Fitting a nanobody to a STAS/SEC14 domain protein

The starting design is a 125-residue nanobody that sits against helices and a strand of its target, a STAS/SEC14 domain-containing protein from Sphingomonadales. All structures and outcomes here are computed, with no experiment behind them.

Target: MSAEFSIEADPSRDLIRIRMSGFFTQADLLEFLAARRDAHAELHCGPNQHLTLNDLREMKIQSQEMVDAFRAILADPLYRSRRLAFVVGPTLARTQLMRALDARNARCFEDRWTAEAWLHLESAEAA

Starting design: QVQLVESGGGSVQAGGSLRLSCAASGSISGIFIFGWFRQAPGKEREGVAALGKSNGGTYYANSVKGRFTVSLDNAKNTVYLQMNSLKPEDTALYYCAAVEDIPLGGGVYWSPQYWGQGTQVTVSA

A model of the two together, with the target as the first chain:
Amino acid sequence: MSAEFSIEADPSRDLIRIRMSGFFTQADLLEFLAARRDAHAELHCGPNQHLTLNDLREMKIQSQEMVDAFRAILADPLYRSRRLAFVVGPTLARTQLMRALDARNARCFEDRWTAEAWLHLESAEAA
Amino acid sequence: QVQLVESGGGSVQAGGSLRLSCAASGSISGIFIFGWFRQAPGKEREGVAALGKSNGGTYYANSVKGRFTVSLDNAKNTVYLQMNSLKPEDTALYYCAAVEDIPLGGGVYWSPQYWGQGTQVTVSA
């Protein structure tokens, strides 16, 4: 099995931290969705008030079928975060990710620390 | 083109304080985040503090939280790092960095694009 992932909630920061690597199969995706549900259940904030960090630096290029599946997962309004940061490697899955991103509150970073900093900086949004 | 020039480094005994300055010049209107990073000998560069330019929000590494304060003087375009209660493990070369909002396909790509030359901070026991 070449895919690995972790999803951890940090309720004190209203943050979901995700790390993904390798090549995902449909079975891996089903496990991911269950883990996402369980992690979100640990949050104390209301729906869509959380932050998400997704570390994709070890992701490999995925099949088109799997890219489409991840696009749908990102579009799920039940789990949409207030701000979303991705940490990406220099080349590989970057193009696939860019085609999937549609939210103005999503940013891509090469550096995990800068991504976490951005998530926690209280940028002015329409209040 | 953005230029960052750090100053204020030096030697101090443990428990002391220093204030670093980072003067920013050039085309700075596109900068969204200023950051302070440090690199100790034999270690990888690590983030220390970050400041959101438009709203003044701050973020700190856990190892410096409560001791360090980052701030911005908008009139002078100068970012400060006030370092109090310094410890020997804070000894490092400190860099100012800036993050510009760079479009990348369907999203916005952020990483520090501009770096200063660094200023040395040495804390003796």
């Amino acid at each position: 099995m070449s895919a690995e992932f972790s999803i951890e909630a940090d309720p004190s920061r209203d943050l979901i931290r995700i790390r993904m690597s390798g090549f995902f199969t449909q079975a891996d995706l089903l496990e991911f969705l269950a883990a996402r549900r369980d992690a979100h259940a640990e949050l104390h904030c209301g729906p869509n008030q959380h932050l998400t960090l997704n570390d994709l630096r070890e992701m490999k290029i995925q099949s088109q079928e799997m890219v489409d599946a991840f696009r749908a997962i990102l579009a799920d309004p039940l789990y949409r975060s207030r701000r979303l940061a991705f940490v990406v490697g220099p080349t590989l899955a970057r193009t696939q990710l860019m085609r999937a991103l549609d939210a103005r509150n999503a940013r891509c970073f090469e550096d995990r620390w800068t991504a976490e900093a951005w998530l926690h900086l209280e940028s002015a949004e329409a209040a | 083109q953005v230029q960052l020039v750090e100053s204020g480094g030096g030697s101090v005994q443990a428990g002391g304080s220093l204030r670093l300055s980072c003067a920013a010049s050039g085309s700075i209107s596109g900068i969204f985040i200023f950051g302070w990073f440090r690199q100790a000998p034999g270690k990888e560069r690590e983030g220390v503090a970050a400041l959101g330019k438009s709203n003044g929000g701050t973020y700190y590494a856990n190892s410096v939280k409560g001791r360090f304060t980052v701030s911005l003087d908008n009139a002078k375009n100068t970012v400060y790092l006030q370092m109090n209660s310094l410890k020997p493990e804070d000894t490092a070369l400190y860099y100012c960095a800036a993050v510009e909002d760079i479009p990348l396909g369907g999203g916005v790509y952020w990483s520090p694009q501009y770096w200063g030359q660094g200023t040395q901070v040495t804390v003796s026991a």

The binder's Y59, in CDR2, rests on the target helix bearing W113, while its W110, in CDR3, forms a backbone hydrogen bond with target C108. Numbering is sequential along each chain, not an antibody scheme. Each step edits the parent, the best design so far. Edited positions belong to the binder, and the residues they touch belong to the target.

Problem: The first step changes N to S at position 55, Y to K at 59 and S to D at 111. N55 hydrogen-bonds to the E122 backbone, and S111 grazes E110. Y59 lies against W113, E116, A117 and H120 and hydrogen-bonds to E116. Does predicted binding get better or worse?

Solution: Much worse, most likely. No reliable pose emerges, so contacts cannot show which edit is responsible.

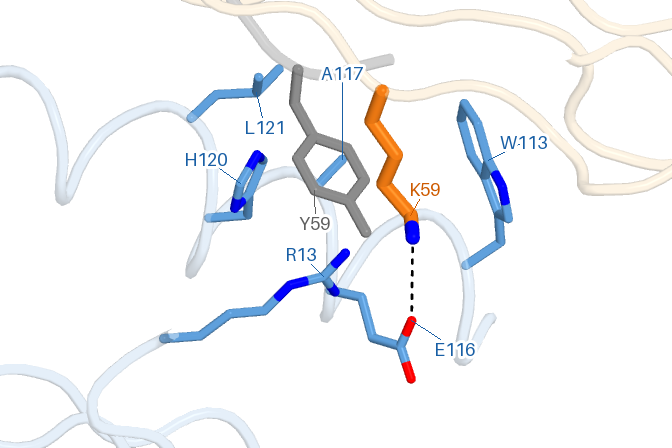
Y to K at position 59, with the old side chain gray, the new one orange and target residues, including W113 and E116, blue. Dashes in these pictures mark polar contacts in a single prediction; the text counts only contacts that most of the models share.

Problem: Y109 hydrogen-bonds to R94 and E110 and also touches C108. Would Y to L at position 109 be expected to raise or lower binding?

Solution: Probably neither, so the parent stays. Leucine loses the hydrogen bonds but keeps the packing and adds V88, which may compensate.

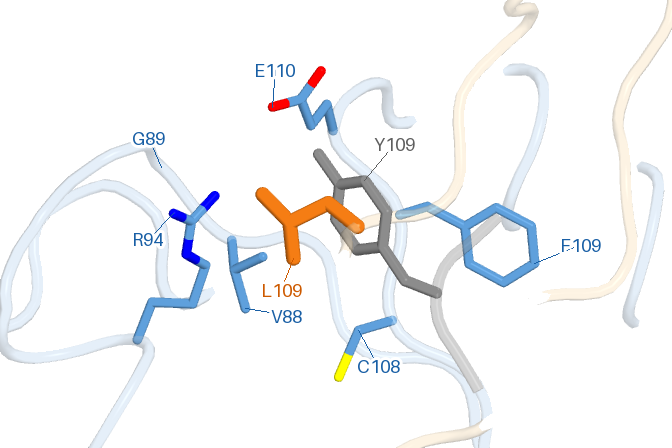
Y to L at position 109, near target V88, R94, C108 and E110.

Problem: L104, in CDR3, leans on M98. Is the design a worse binder after L to I at position 104?

Solution: No, it is predicted to bind about the same, and the parent stays. Isoleucine makes no lasting contact, suggesting that touching M98 adds little here.

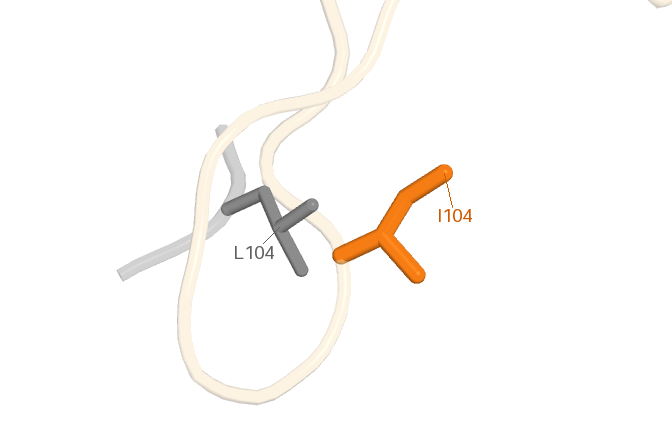
L to I at position 104, with the old binder laid onto the new pose and no target residue close enough to draw.

Problem: G52 and G57 skim L121, and L104 meets M98. Is the interaction likely to be reinforced by G to Y at position 52, G to L at 57 and L to I at 104?

Solution: No, it is likely to be badly undermined, with no dependable pose. The isoleucine was neutral alone, so the added bulk in CDR2 is the likelier cause.

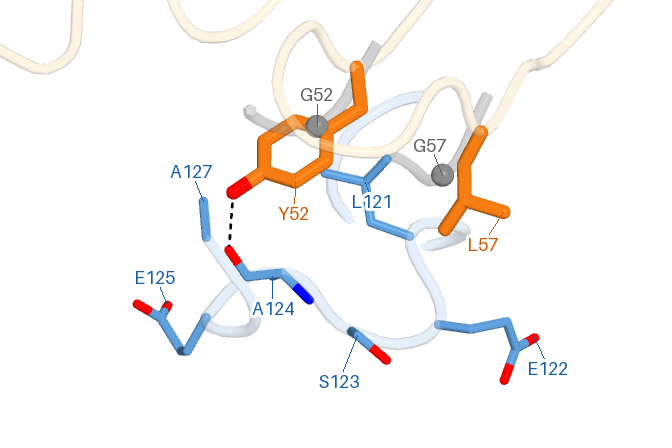
G to L at position 57 and G to Y at 52, near target L121 and E122.

Problem: This step changes G to W at position 52, Y to W at 59 and V to P at 108. G52 brushes L121, Y59 covers the helix and V108 grazes C108. Does predicted binding improve or decline?

Solution: It declines sharply, leaving the pose uncertain. The tryptophans may crowd the helix, or proline may distort CDR3.

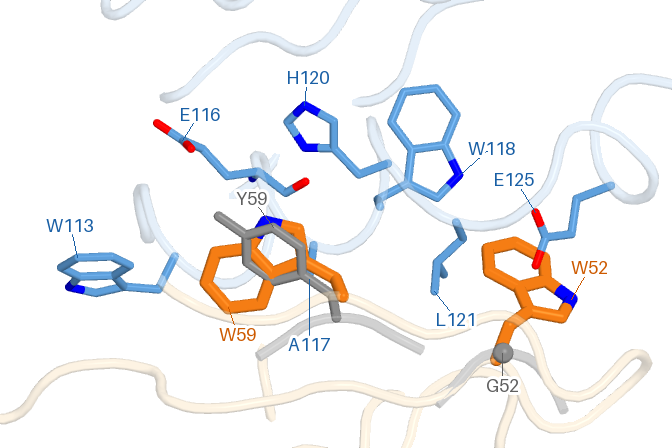
Y to W at position 59 and G to W at 52, near target W113, H120 and L121.

Problem: L51 and G57 only just reach L121, beside Y59's helix patch. Would L to Q at position 51, G to F at 57 and Y to R at 59 be expected to raise or lower binding?

Solution: Lower it greatly, most likely. The binder cannot be placed reliably. Every large drop so far involves replacing Y59, though never alone.

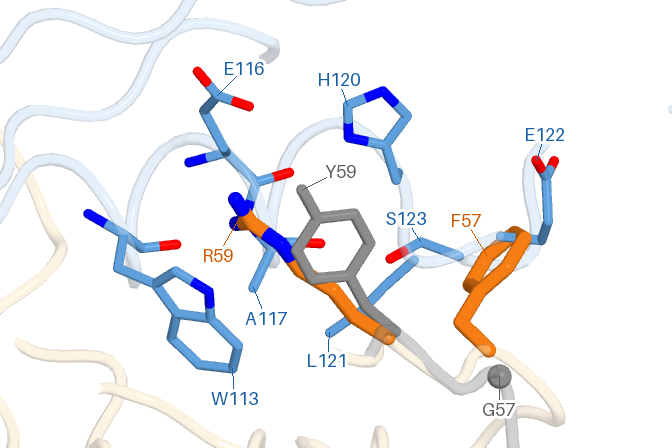
Y to R at position 59 and G to F at 57, laid onto the earlier pose near target W113, H120 and L121.

Problem: Y59 both packs along the helix and hydrogen-bonds to E116. Is the design a worse binder after Y to H at position 59?

Solution: Yes, it is predicted to bind worse. Histidine holds only W113 and A117, and CDR3 loses some contacts too. The smaller ring probably cannot span the patch.

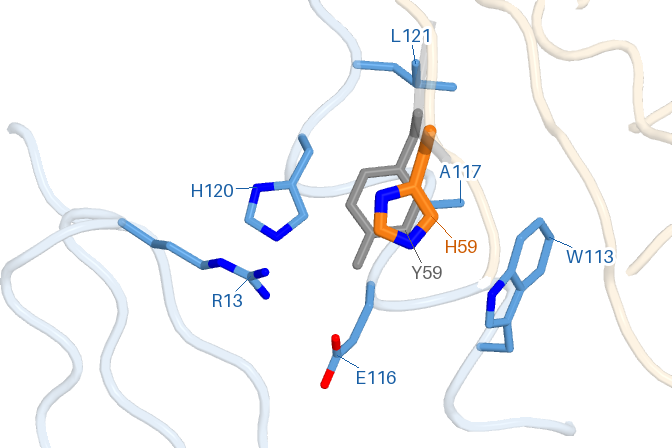
Y to H at position 59, near target W113, E116, A117 and H120.

Problem: G52 grazes L121, D101 grazes R107, and W110 rests on R107 and F109 while bonding to C108. Is the interaction likely to be reinforced by G to R at position 52, D to E at 101 and W to Y at 110?

Solution: Yes, the prediction improves, and this becomes the parent. R52 lies against L121 and forms a salt bridge with E122. Y110 adds a backbone hydrogen bond with target E110, while E101 finds no stable partner. Either new bond could help, but neither edit is isolated.

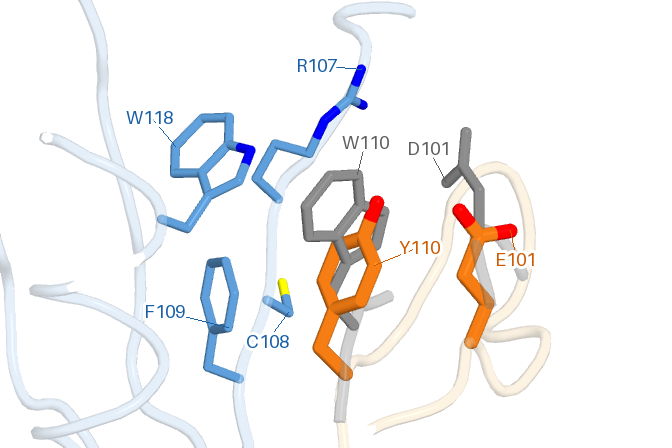
W to Y at position 110 and D to E at 101, near target R107, C108 and F109.

Problem: Y59 now also reaches R13 and L121, while V99 touches T114 and L104 touches R94. Does predicted binding get better or worse with Y to N at position 59, V to I at 99 and L to P at 104?

Solution: Far worse, most likely, with no trustworthy pose. Losing the tyrosine ring is a plausible cause, though proline may contribute.

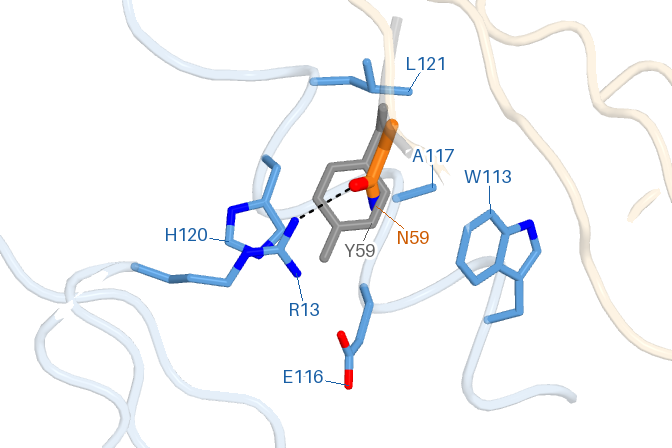
Y to N at position 59, near target R13, W113 and E116.

Problem: R52 pairs with E122, Y59 spans the helix and R13, and Y110 follows the strand around C108. Would R to K at position 52, Y to K at 59 and Y to A at 110 be expected to raise or lower binding?

Solution: Lower it steeply, most likely. K52 keeps the salt bridge, but K59 loses the hydrogen bonds to R13 and E116, and A110 loses the backbone bond to target E110. The last two edits look the more costly.

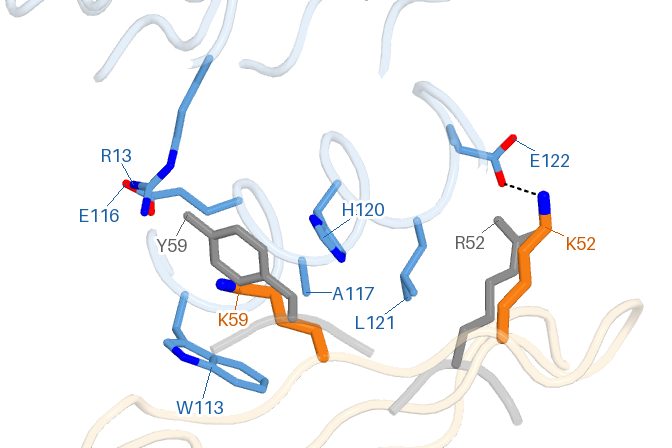
Y to K at position 59 and R to K at 52, near target W113, E116 and E122.

Problem: T58 makes only glancing contact with L121. Is the design a worse binder after T to V at position 58?

Solution: No, predicted binding is about the same, and the parent stays. Valine is similar in size and just as peripheral, which probably explains it.

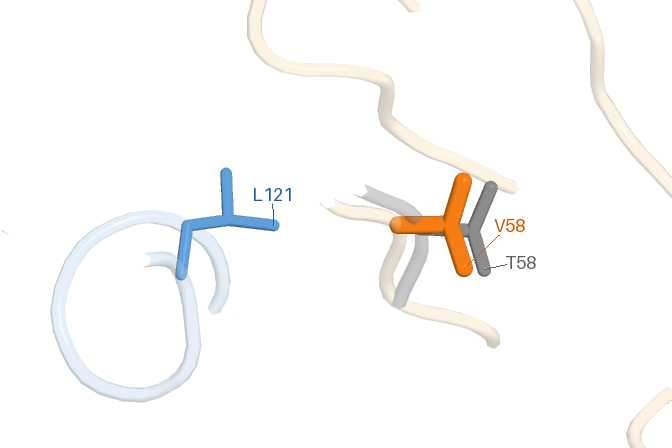
T to V at position 58, near target L121.

Problem: Y110 rests on R107 and F109, with backbone bonds to target C108 and E110. Is the interaction likely to be reinforced by Y to H at position 110?

Solution: Yes, it is predicted to strengthen, and histidine is carried forward. It keeps those contacts and adds a hydrogen bond to the C108 backbone. Binder F32 now meets F109 and E101 pairs with R107, although R52 loses its salt bridge. A closer fit along the strand may outweigh that loss.

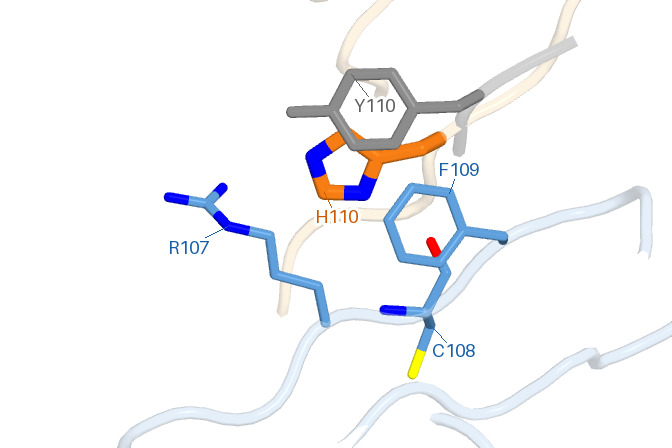
Y to H at position 110, near target R107, C108 and F109.

Problem: Y59 sits on the helix, L104 touches R94 and M98, and Y109 touches those two plus V88 and E110. Does predicted binding get better or worse with Y to W at position 59, L to K at 104 and Y to R at 109?

Solution: Much worse, most likely, and the pose shifts. W59 loses A117, K104 merely grazes R107, and R109 pairs with the backbone of C108 and E110. Positive charges may be unwelcome near target R94, but the tryptophan could also be responsible.

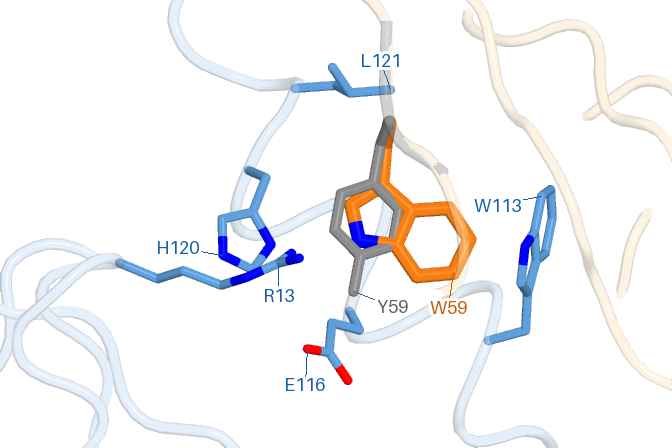
Y to W at position 59, with the old binder laid onto the new pose near target W113, H120 and L121.

Problem: R52 now lies near the like-charged R83 and R107, V99 touches T114, and H110 holds the strand. Would R to G at position 52, V to I at 99 and H to W at 110 be expected to raise or lower binding?

Solution: Lower it, most likely. G52 hardly reaches L121, and I99 still meets T114. W110 gains W118 but loses R107 and the extra bond to C108. Binder F32 also loses packing, so the larger ring may be displacing it, though no edit is isolated.

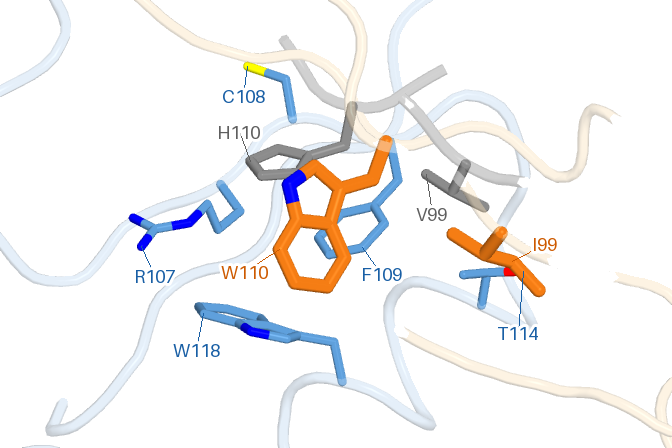
H to W at position 110 and V to I at 99, near target F109, T114 and W118.

Problem: F32, in CDR1, touches R107, F109 and W118. H110 bonds to the strand, and P112 rests on target E110 and D111. Is the interaction likely to be reinforced by F to Y at position 32, H to Y at 110 and P to K at 112?

Solution: Yes, predicted binding improves, giving a new parent. Y32 keeps R107 and W118. Y110 moves to target R94 and E110, hydrogen-bonding to the latter, while binder S111 takes over bonding to C108. K112 forms a salt bridge with target E110, and R52 regains E122. CDR3 seems to have slid along the strand, which may explain why tyrosine now fits where histidine had done better.

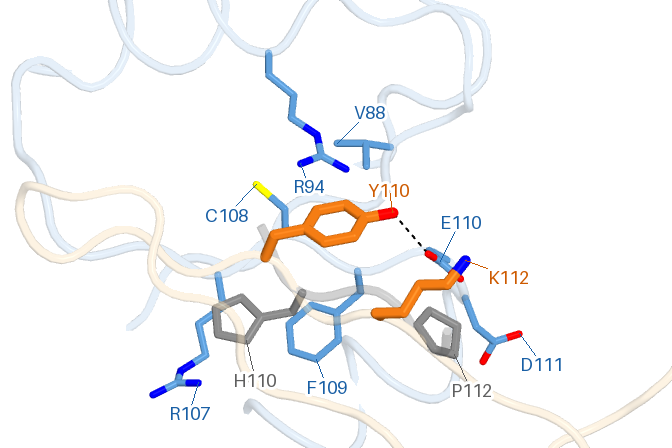
H to Y at position 110 and P to K at 112, near target R94, C108 and E110.

Problem: R52 meets L121 and E122, G107 bonds to the A106 backbone, and Y110 engages target R94 and E110. Does predicted binding get better or worse with R to V at position 52, G to M at 107 and Y to V at 110?

Solution: Far worse, most likely. V52 keeps only L121, V110 touches only C108, and M107 retains its backbone bond while adding N105. The salt bridges to target E122 and E110 both vanish, so lost polar pairing is a plausible cause.

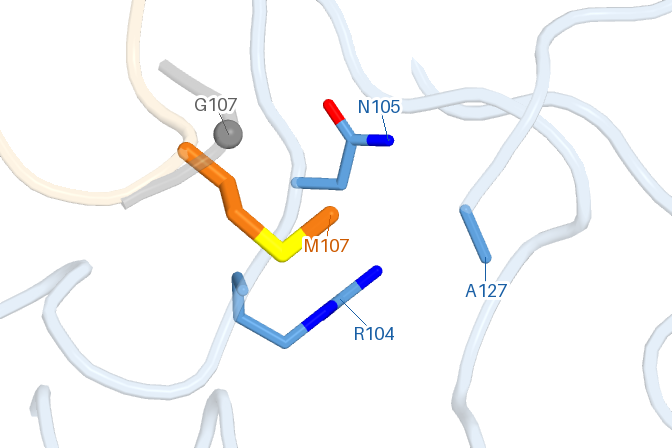
G to M at position 107, near target R104 and N105.

The best design comes from step 15 and is predicted to bind far better than the start, with a confidently modelled interface. It carries F to Y at position 32, G to R at 52, D to E at 101, W to Y at 110 and P to K at 112.

Final design: QVQLVESGGGSVQAGGSLRLSCAASGSISGIYIFGWFRQAPGKEREGVAALRKSNGGTYYANSVKGRFTVSLDNAKNTVYLQMNSLKPEDTALYYCAAVEEIPLGGGVYYSKQYWGQGTQVTVSA

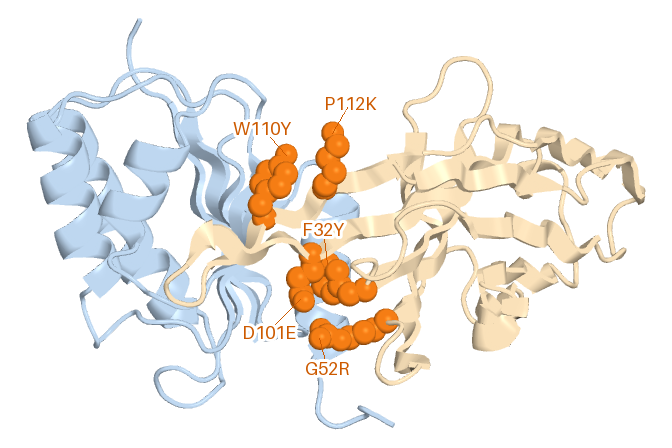
The final complex, with the target pale blue, the binder pale orange and side chains that differ from the start as orange spheres.

The predictions favor a binder that holds both helix and strand. On the target helix from W113 to L121, they favor tyrosine at binder position 59, supported by nonpolar packing from I33, F37 and A50. Along target A106 to C108, they favor backbone pairing through binder positions 107, 109 and 111. Position 110 suits histidine or tyrosine, depending on how CDR3 lies.

Around these patches, the favored design matches charges: binder R52 with target E122, binder E101 with target R107, and binder K112 with target E110, though none of these edits was tested alone. Positions 58, 104 and 109 each tolerated a modest nonpolar swap without gain. The clearest thing to avoid is replacing Y59, since every variant that did so was predicted to bind worse. Less certainly, the predictions disfavor bulky hydrophobic residues at 52 and 57, new prolines in CDR3 and small side chains at 110.